Reading an antibody interface on a Tox-MPTase4 domain

The surface this antibody Fv covers combines a helical patch with the C-terminal tail of its target, a Tox-MPTase4 domain-containing protein from Flavobacteriales. Structures and binding outcomes here all come from computational prediction, and none is measured in an assay.

Target sequence: MDQFKSFGELILFMKTSKTPKVGMFHAGTQQMILNKNCTEIVAFHELCHLKHFEEVGEIAYQGFSRLDKEMYVWKQILSNRGKWTKAELKDSLDYINRIRTEEYGLKPLIIK

Starting design: VH: EVKLVESGGGLVQPGGSLRLSCATSGFTFSKAYMAWVRQPPGKALEWLAFISTEKYDYTTDYSASVKGRFTISRDNSQSILYLQMNTLRAEDSATYYCARVDTSNFSLDYWGQGTLVTVSA VL: QVLMTQTPLSLPVSLGDQASISCRSSQSYDDLGIIFYVEWYLQKPGQSPKLLIYKTSDRASGVPDRFSGSGSGTDFTLKISRVEAEDLGVYYCFQNLELPRTFGGGTKLEIK

Co-folded model of the target and the binder:
């Protein structure tokens, strides 16, 4: 299993997990882990974390809160909303609203 | 009856430190989200800091004006919220309020009466 | 960070007057279809702030119906249909859509 350490490199690991919605981006090693059966929106989610990291650089990225990082991703998902089903958009909204309300005591976001 | 009472304000020199306390009663403090808000004399309210609960590993968030200088913390066994203020500046002079974040609508539903901090040479 | 701009800074009134206070946010999520909500707080002389309005238009418990909130996008308004002496003080709009949470600059409602 190879690792790449430069910016912009996508590293895919084969996982034995059967959950297609599992994905992770690790900023410290610049690695991305995706389930081989992951959905397109899961892959997009992790690619958005990488995009954010590339735009701001490692020092700035590691200074952002979990909410800041996940809000960046959620805004990318929403700005590409024509690509996703209603169920996928709802799942994305539920995910960000769980972080917002439970971890940060913020009002949930509401979409028109 | 929910009560929040701030204390620990006073006069301090620039560069100095001060710790504010917010004694709470009338609710289950350990499950409450808490915040600090300040108001310089004759000026607007400014949001400062947020702290969550043990369930969420005490996630914190700070305004840019105080990040790195101020630390919000809590003692759930004593039901006390704290604000440690380091490297104080003249612009930190204000009345400091603690407040509870309501879990149903996420508004600031209870506020203390405030404690005055004056940073002066 | 989202700047909340209130106008006017001072609003002199006679008792029984209608009053109108404006709040404008520096950012909009209209392109993403996100509903932007504001809250309104009243700080009476010598007192701590108290919640009046949440979700732009919903009155908090015990708030008289002479208070009404409205607005969408970036422009929000608090109206008082007939000002009473107990309504005097400083009104603040507030957003908690984005971190950091921000208050408006305040509008002082005072007697002419």
């Amino acid at each position: 299993m190879d690792q790449f350490k430069s910016f912009g490199e996508l590293i895919l690991f084969m996982k034995t997990s059967k959950t297609p919605k599992v994905g992770m981006f690790h900023a410290g090693t610049q690695q991305m882990i995706l389930n081989k059966n992951c959905t397109e929106i899961v892959a997009f989610h992790e690619l958005c974390h990488l995009k954010h990291f590339e735009e701001v650089g490692e020092i700035a990225y590691q200074g952002f809160s979990r909410l800041d990082k996940e809000m960046y991703v959620w805004k990318q998902i929403l700005s590409n909303r024509g690509k996703w089903t209603k169920a996928e958009l709802k799942d994305s909204l539920d995910y960000i609203n769980r972080i917002r309300t439970e971890e940060y005591g913020l009002k949930p976001l509401i979409i028109k | 009856e929910v009560k929040l009472v701030e204390s620990g304000g006073g006069l301090v020199q620039p560069g100095g430190s001060l710790r504010l306390s917010c004694a709470t009663s009338g609710f289950t403090f350990s499950k409450a989200y808490m915040a600090w808000v300040r108001q310089p004399p004759g000026k607007a309210l400014e949001w400062l800091a947020f702290i969550s609960t043990e369930k969420y590993d005490y996630t914190t968030d700070y305004s840019a004006s105080v990040k790195g200088r101020f630390t919000i913390s809590r003692d759930n066994s004593q039901s006390i919220l704290y604000l440690q203020m380091n490297t104080l500046r003249a612009e930190d002079s204000a009345t400091y309020y603690c407040a509870r974040v309501d879990t149903s609508n996420f508004s600031l539903d209870y506020w203390g009466q405030g404690t005055l901090v004056t940073v002066s040479a | 960070q989202v700047l909340m701009t209130q106008t006017p800074l001072s609003l002199p009134v006679s008792l029984g007057d209608q009053a109108s206070i404006s709040c404008r946010s520096s950012q909009s999520y209209d392109d993403l279809g996100i509903i932007f909500y504001v809250e309104w707080y009243l700080q009476k002389p010598g007192q701590s702030p108290k919640l009046l309005i949440y979700k732009t238009s919903d009155r908090a418990s015990g708030v008289p119906d002479r208070f009404s909130g409205s607005g969408s996008g970036t422009d929000f308004t608090l109206k008082i249909s007939r000002v009473e002496a107990e309504d005097l003080g400083v009104y603040y709009c507030f957003q908690n859509l984005e971190l950091p949470r921000t208050f408006g600059g305040g509008t002082k409602l005072e007697i002419k």

Numbering runs sequentially along each chain, without an antibody scheme. The heavy chain meets the acidic end of a target helix, at Glu102, Glu103 and Tyr104. The light chain covers target Lys75 and Leu78 and follows the tail to Lys112, and both chains reach target Gly105, Leu106 and Lys107. Each variant is compared with the parent, the best design so far.

1. Q: What is the predicted net effect of light R101I on binding? A: A large net loss. Light Arg101, in CDR-L3, hydrogen-bonds to the backbone of target Tyr104 and Gly105 and rests against Leu106. Isoleucine is shorter and has no side-chain donor, which may be part of the problem, but the variant yields no reliable pose to inspect. The parent stays.

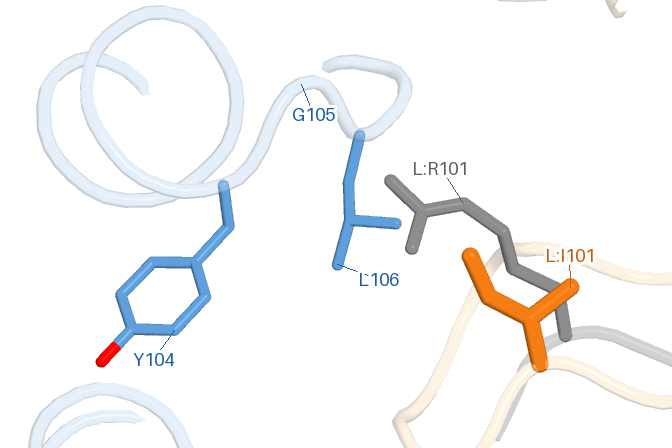
Light R101I beside target Tyr104, Gly105 and Leu106, with the old side chain gray, the new one orange and target residues blue. These views use one predicted model apiece and draw its polar contacts as dashes; some don't hold up in repeat predictions, and the text doesn't count them.

2. Q: Would ordering heavy Y56R + light L32Y give us a better binder? A: No, a worse one is predicted. In CDR-H2, heavy Arg56 trades tyrosine's hydrogen bond to target Glu102 for a salt bridge and loses Glu103. In CDR-L1, light Leu32 touches target Lys75, Leu78 and Ser79 and makes a backbone hydrogen bond to Arg81; tyrosine keeps only Leu78. That shrinking contact is a plausible cost, though neither mutation is isolated. Both are dropped.

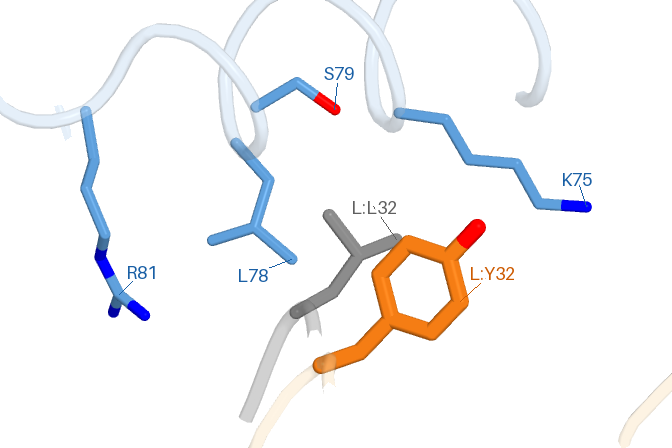
Light L32Y near target Lys75, Leu78, Ser79 and Arg81.

3. Q: Does heavy Y33F + light I34R gain or lose affinity? A: It loses a great deal of predicted affinity. Phenylalanine removes the hydroxyl that links heavy Tyr33 to the target Glu102 backbone. Arginine puts a charge where light Ile34 lies against hydrophobic target Trp74 and Leu78. No trustworthy pose emerges, the blame cannot be divided, and the parent stands.

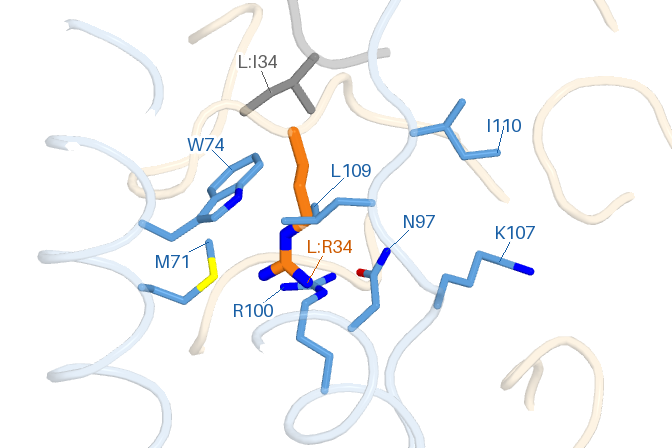
Light I34R, laid onto the parent's pose, with target residues including Trp74, Arg100, Leu109 and Ile110.

4. Q: Would light L97N help or hurt the interaction? A: Neither, really, in the prediction. Light residue 97 keeps its hydrogen bond to target Arg100, which uses the binder's backbone. It loses contact with target Leu109, but light Ile34 picks that residue up, perhaps compensating. Leucine is retained.

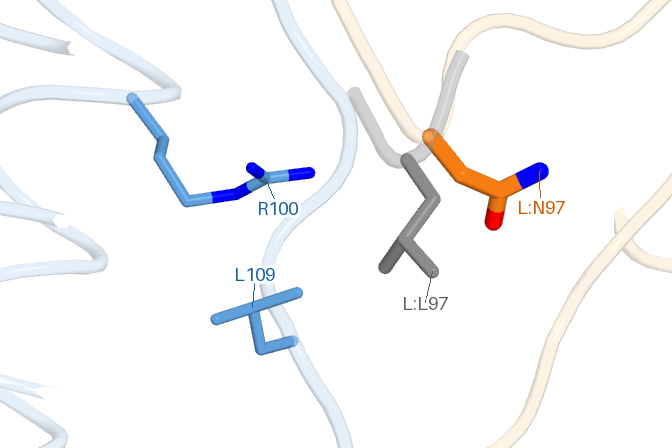
Light L97N with target Arg100 and Leu109.

5. Q: Does heavy Y56K show enhanced affinity over the parent? A: Yes, predicted affinity is enhanced. Lysine replaces tyrosine's hydrogen bond to target Glu102 with a salt bridge, giving up contact with Glu103. Nearby, heavy Thr59 leaves target Tyr104 and hydrogen-bonds to the Glu102 and Glu103 backbone, while heavy Tyr33 switches to the Thr101 backbone. Arginine also makes the salt bridge in variant 2, so these rearrangements may matter alongside the charge. This becomes the parent.

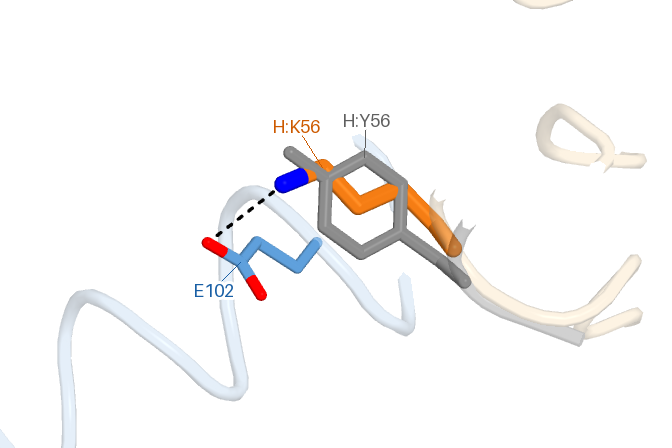
Heavy Y56K at target Glu102, with the old binder laid onto the new pose.

6. Q: What is the net effect of heavy Y33L + heavy E54K? A: A net gain in predicted binding. In CDR-H1, heavy Leu33 gives up tyrosine's hydrogen bond and only grazes target Thr101, Glu102 and Gly105. Heavy residue 54 has no lasting target contact before or after. Heavy Ser52 and Lys56 now reach Glu103, and heavy Thr59 exchanges its backbone bonds for contact with Tyr104. A smaller residue 33 may let CDR-H2 settle differently, or the charge reversal may suit the acidic helix from a distance. Both mutations carry forward.

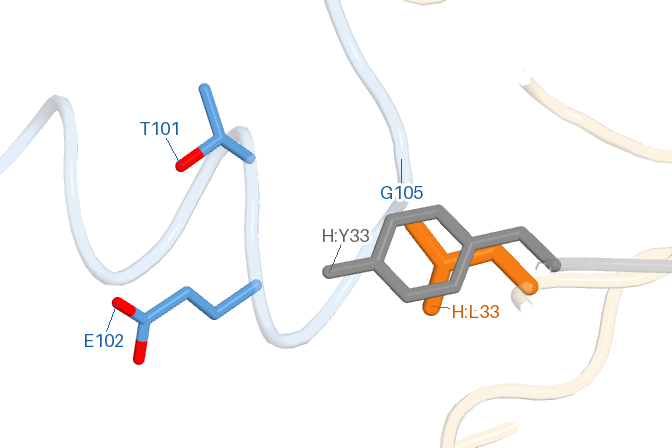
Heavy Y33L beside target Thr101, Glu102 and Gly105.

7. Q: Should we expect a better binder from light L99W + light R101V? A: No, a far worse one is predicted. Light Leu99 nestles against target Leu67, Tyr104 and Leu106, whereas tryptophan merely brushes the two leucines. Valine at light 101 loses the hydrogen bond to the Tyr104 backbone and most contact with Leu106. The pair appears to loosen the hold on this hydrophobic cluster, and is discarded.

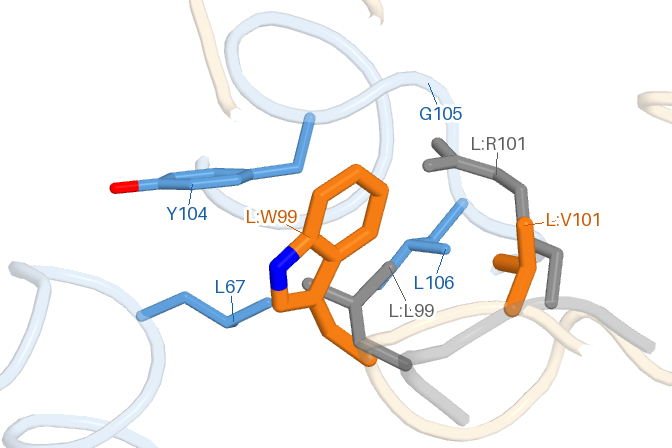
Light L99W + light R101V around target Leu67, Tyr104, Gly105 and Leu106.

8. Q: Does heavy K56A + heavy T59K gain or lose affinity? A: Neither; predicted affinity is about conserved. Heavy Ala56 still touches target Glu102 and Glu103, and heavy Lys59 contacts Glu103 and Tyr104 as threonine does. The salt bridge from position 56 disappears, but heavy Lys55 forms one with Glu102, suggesting that a neighbor can supply the charge. The parent is unchanged.

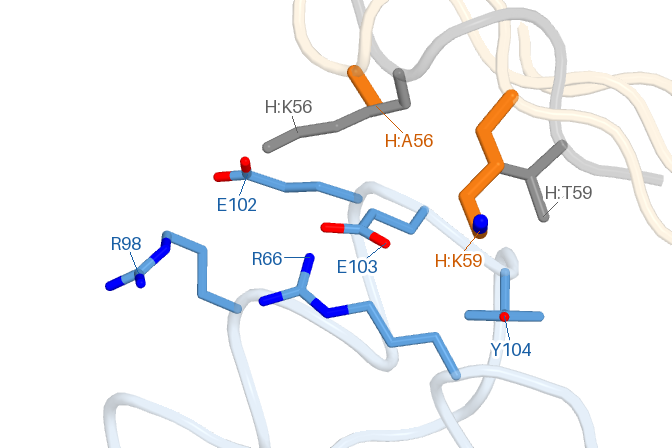
Heavy K56A + heavy T59K with target residues including Glu102, Glu103 and Tyr104.

9. Q: Would light R101K help or hurt? A: It hurts predicted binding badly. Lysine keeps the charge, the contact with target Leu106 and the hydrogen bond to the Tyr104 backbone, and even adds one to Gly105. The contacts do not explain the loss. Arginine's flat guanidinium group may fit in a way an amine cannot, and arginine stays.

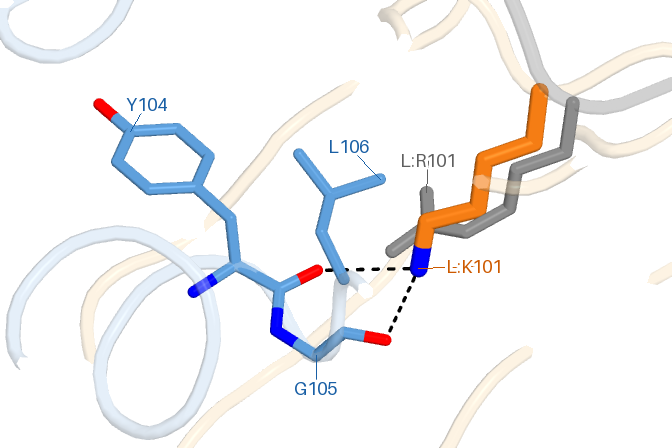
Light R101K against target Tyr104, Gly105 and Leu106.

10. Q: Is affinity enhanced in heavy S107H + light N96M? A: No, it is predicted to be diminished. Heavy residue 107 hardly reaches target Lys107 as either serine or histidine. Light Met96 keeps the backbone pairing with Lys107 but loses asparagine's hydrogen bond to the Gly105 backbone and its contact with Leu106. Losing that polar link is the likelier cause, though it is not tested alone. Neither mutation is kept.

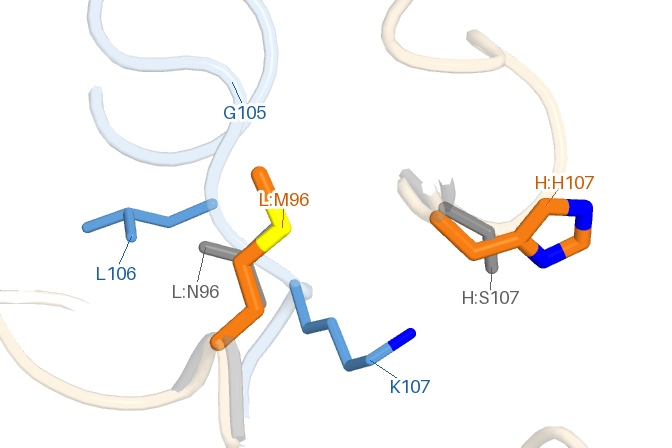
Light N96M + heavy S107H near target Gly105, Leu106 and Lys107.

11. Q: What net effect does heavy T59I + light Y37W have? A: A large net loss in modelled binding. Heavy Ile59 touches target Glu103 and Tyr104 as before, but lacks threonine's hydroxyl. Light residue 37 shifts from target Lys107 to Ile110 on becoming tryptophan. Either change might disturb the fit, yet the contacts hardly account for so large a drop. We keep the parent.

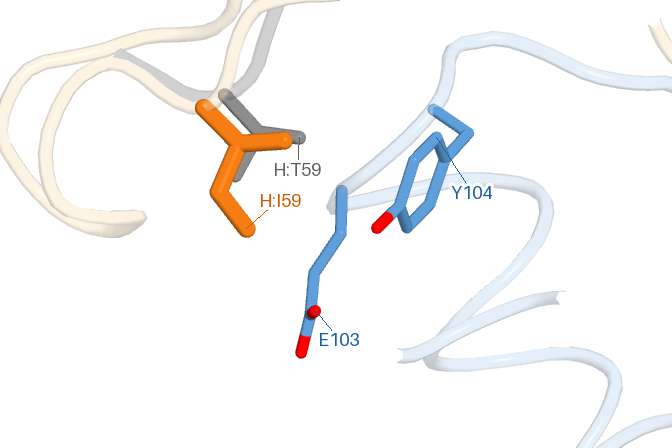
Heavy T59I beside target Glu103 and Tyr104.

12. Q: Would heavy F106Y + light R101T be a better binder to order? A: No, it is expected to be worse. In CDR-H3, heavy Tyr106 covers the same target residues as phenylalanine: Thr101 and Gly105 through Pro108. Light Thr101 loses arginine's bond to the target Tyr104 backbone and scarcely meets Leu106, while light Asn96 releases Gly105 and Leu106. The earlier results make arginine's removal the leading suspect. The pair is set aside.

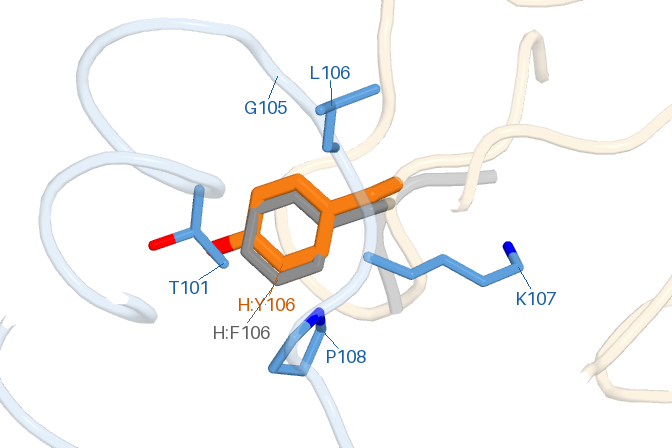
Heavy F106Y over target Thr101, Gly105, Leu106, Lys107 and Pro108.

13. Q: Does heavy L33N + heavy F106Y gain or lose affinity? A: It loses heavily in the prediction. Heavy Asn33, like leucine, only skims the target, and heavy Tyr106 again preserves the ring's contacts. Elsewhere, heavy Phe50 and Ser52 lose target Glu103, and light Asn96 loses its bond to Gly105. That bond vanishes in both Tyr106 variants, so the added hydroxyl may disturb its surroundings, although it is never tried alone. The parent remains.

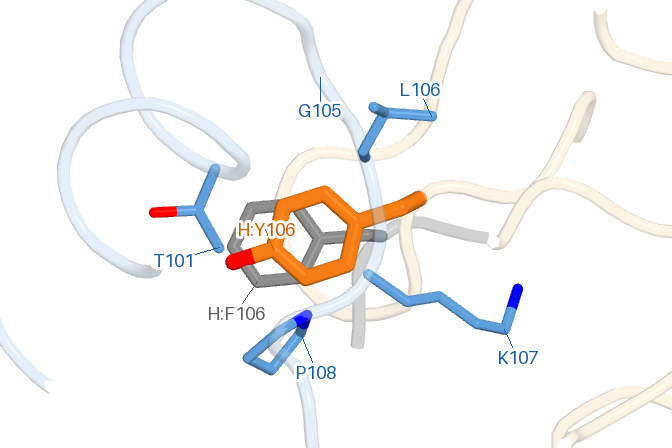
Heavy F106Y with target Thr101 and the stretch from Gly105 to Pro108.

14. Q: Would heavy L33V + heavy F50L help or hurt? A: The predicted harm is large. Heavy Phe50 spans target Glu103, Tyr104 and Gly105, but leucine reaches only Tyr104, and heavy Val33 just grazes Gly105. Heavy Lys56 also lets go of both glutamates, salt bridge included. Shrinking both side chains probably leaves the helix end poorly supported, and neither change survives.

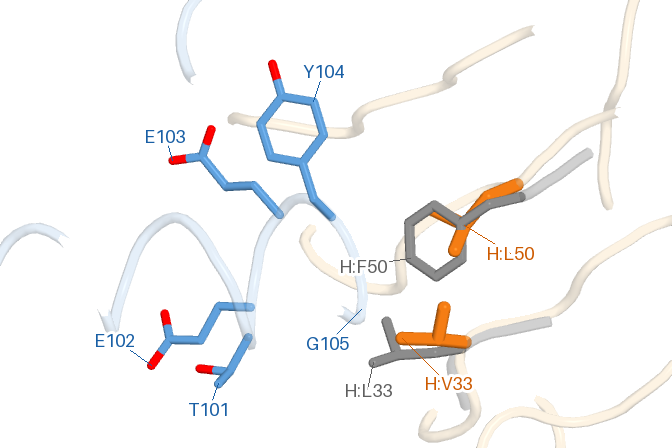
Heavy F50L + heavy L33V facing target Thr101 through Gly105.

15. Q: Does heavy K56Y + heavy F106G show enhanced affinity? A: Yes, the prediction is enhanced affinity. Heavy Tyr56 hydrogen-bonds to target Glu102 while heavy Lys55 takes over the salt bridge. Heavy Leu33 now rests on Glu102, and heavy Thr59 hydrogen-bonds to Glu103. Glycine at heavy 106 surrenders the ring's broad contact, only brushing target Gly105 through Lys107. Removing that bulk may let the heavy chain seat better, but neither mutation can claim the credit alone. Both are adopted.

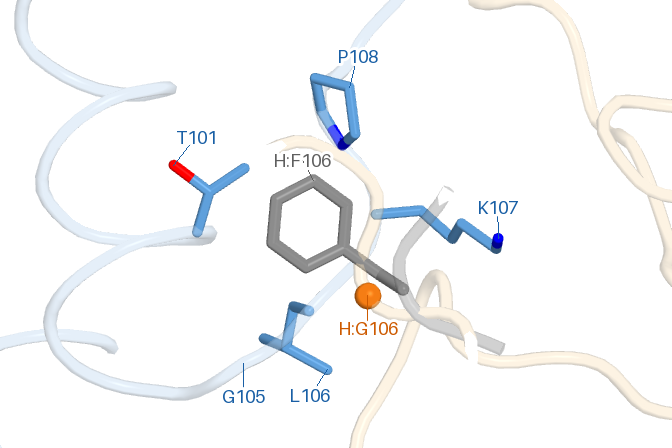
Heavy F106G beside target Thr101, Gly105, Leu106, Lys107 and Pro108.

Variant 15 is the best design overall, with a confidently modelled interface and far better predicted binding than the start. It carries heavy Y33L + heavy E54K + heavy F106G, with heavy 56 back at tyrosine.

Final design: VH: EVKLVESGGGLVQPGGSLRLSCATSGFTFSKALMAWVRQPPGKALEWLAFISTKKYDYTTDYSASVKGRFTISRDNSQSILYLQMNTLRAEDSATYYCARVDTSNGSLDYWGQGTLVTVSA VL: QVLMTQTPLSLPVSLGDQASISCRSSQSYDDLGIIFYVEWYLQKPGQSPKLLIYKTSDRASGVPDRFSGSGSGTDFTLKISRVEAEDLGVYYCFQNLELPRTFGGGTKLEIK

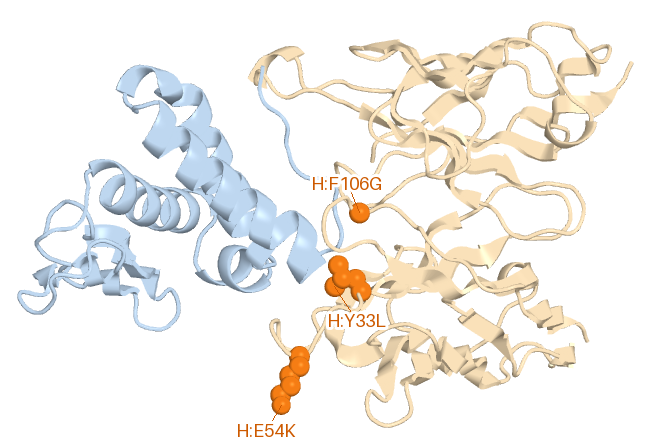
The whole final complex, with the target pale blue, the binder pale orange and side chains that differ from the start as orange spheres.

What does this target want? At its Tyr104 through Leu106, the predictions favor arginine at light 101, flanked by a small polar donor, light Asn96, and an aliphatic side chain, light Leu99. At target Glu102 and Glu103, they favor aromatic support from heavy Phe50, hydroxyls from heavy Tyr56 and Thr59, and a lysine nearby, supplied from heavy 55 or 56. Heavy Leu33, Lys54 and Gly106 are favored in the combinations tried, so a large ring at 33 or 106 appears dispensable.

Along the target's tail, the final model pairs light Glu39 with Lys107 and light Asp30 with Lys112, and binds the backbone through light Gly33 and Ile35, though these positions go untested. Light Ile34 provides hydrophobic contact with target Leu78 and Leu109.

The predictions argue most clearly against replacing light Arg101, even with lysine. On evidence from paired mutations only, they also disfavor extra bulk at light 32, 37 and 99, a charge at light 34, methionine at light 96, a smaller residue at heavy 50 and tyrosine at heavy 106.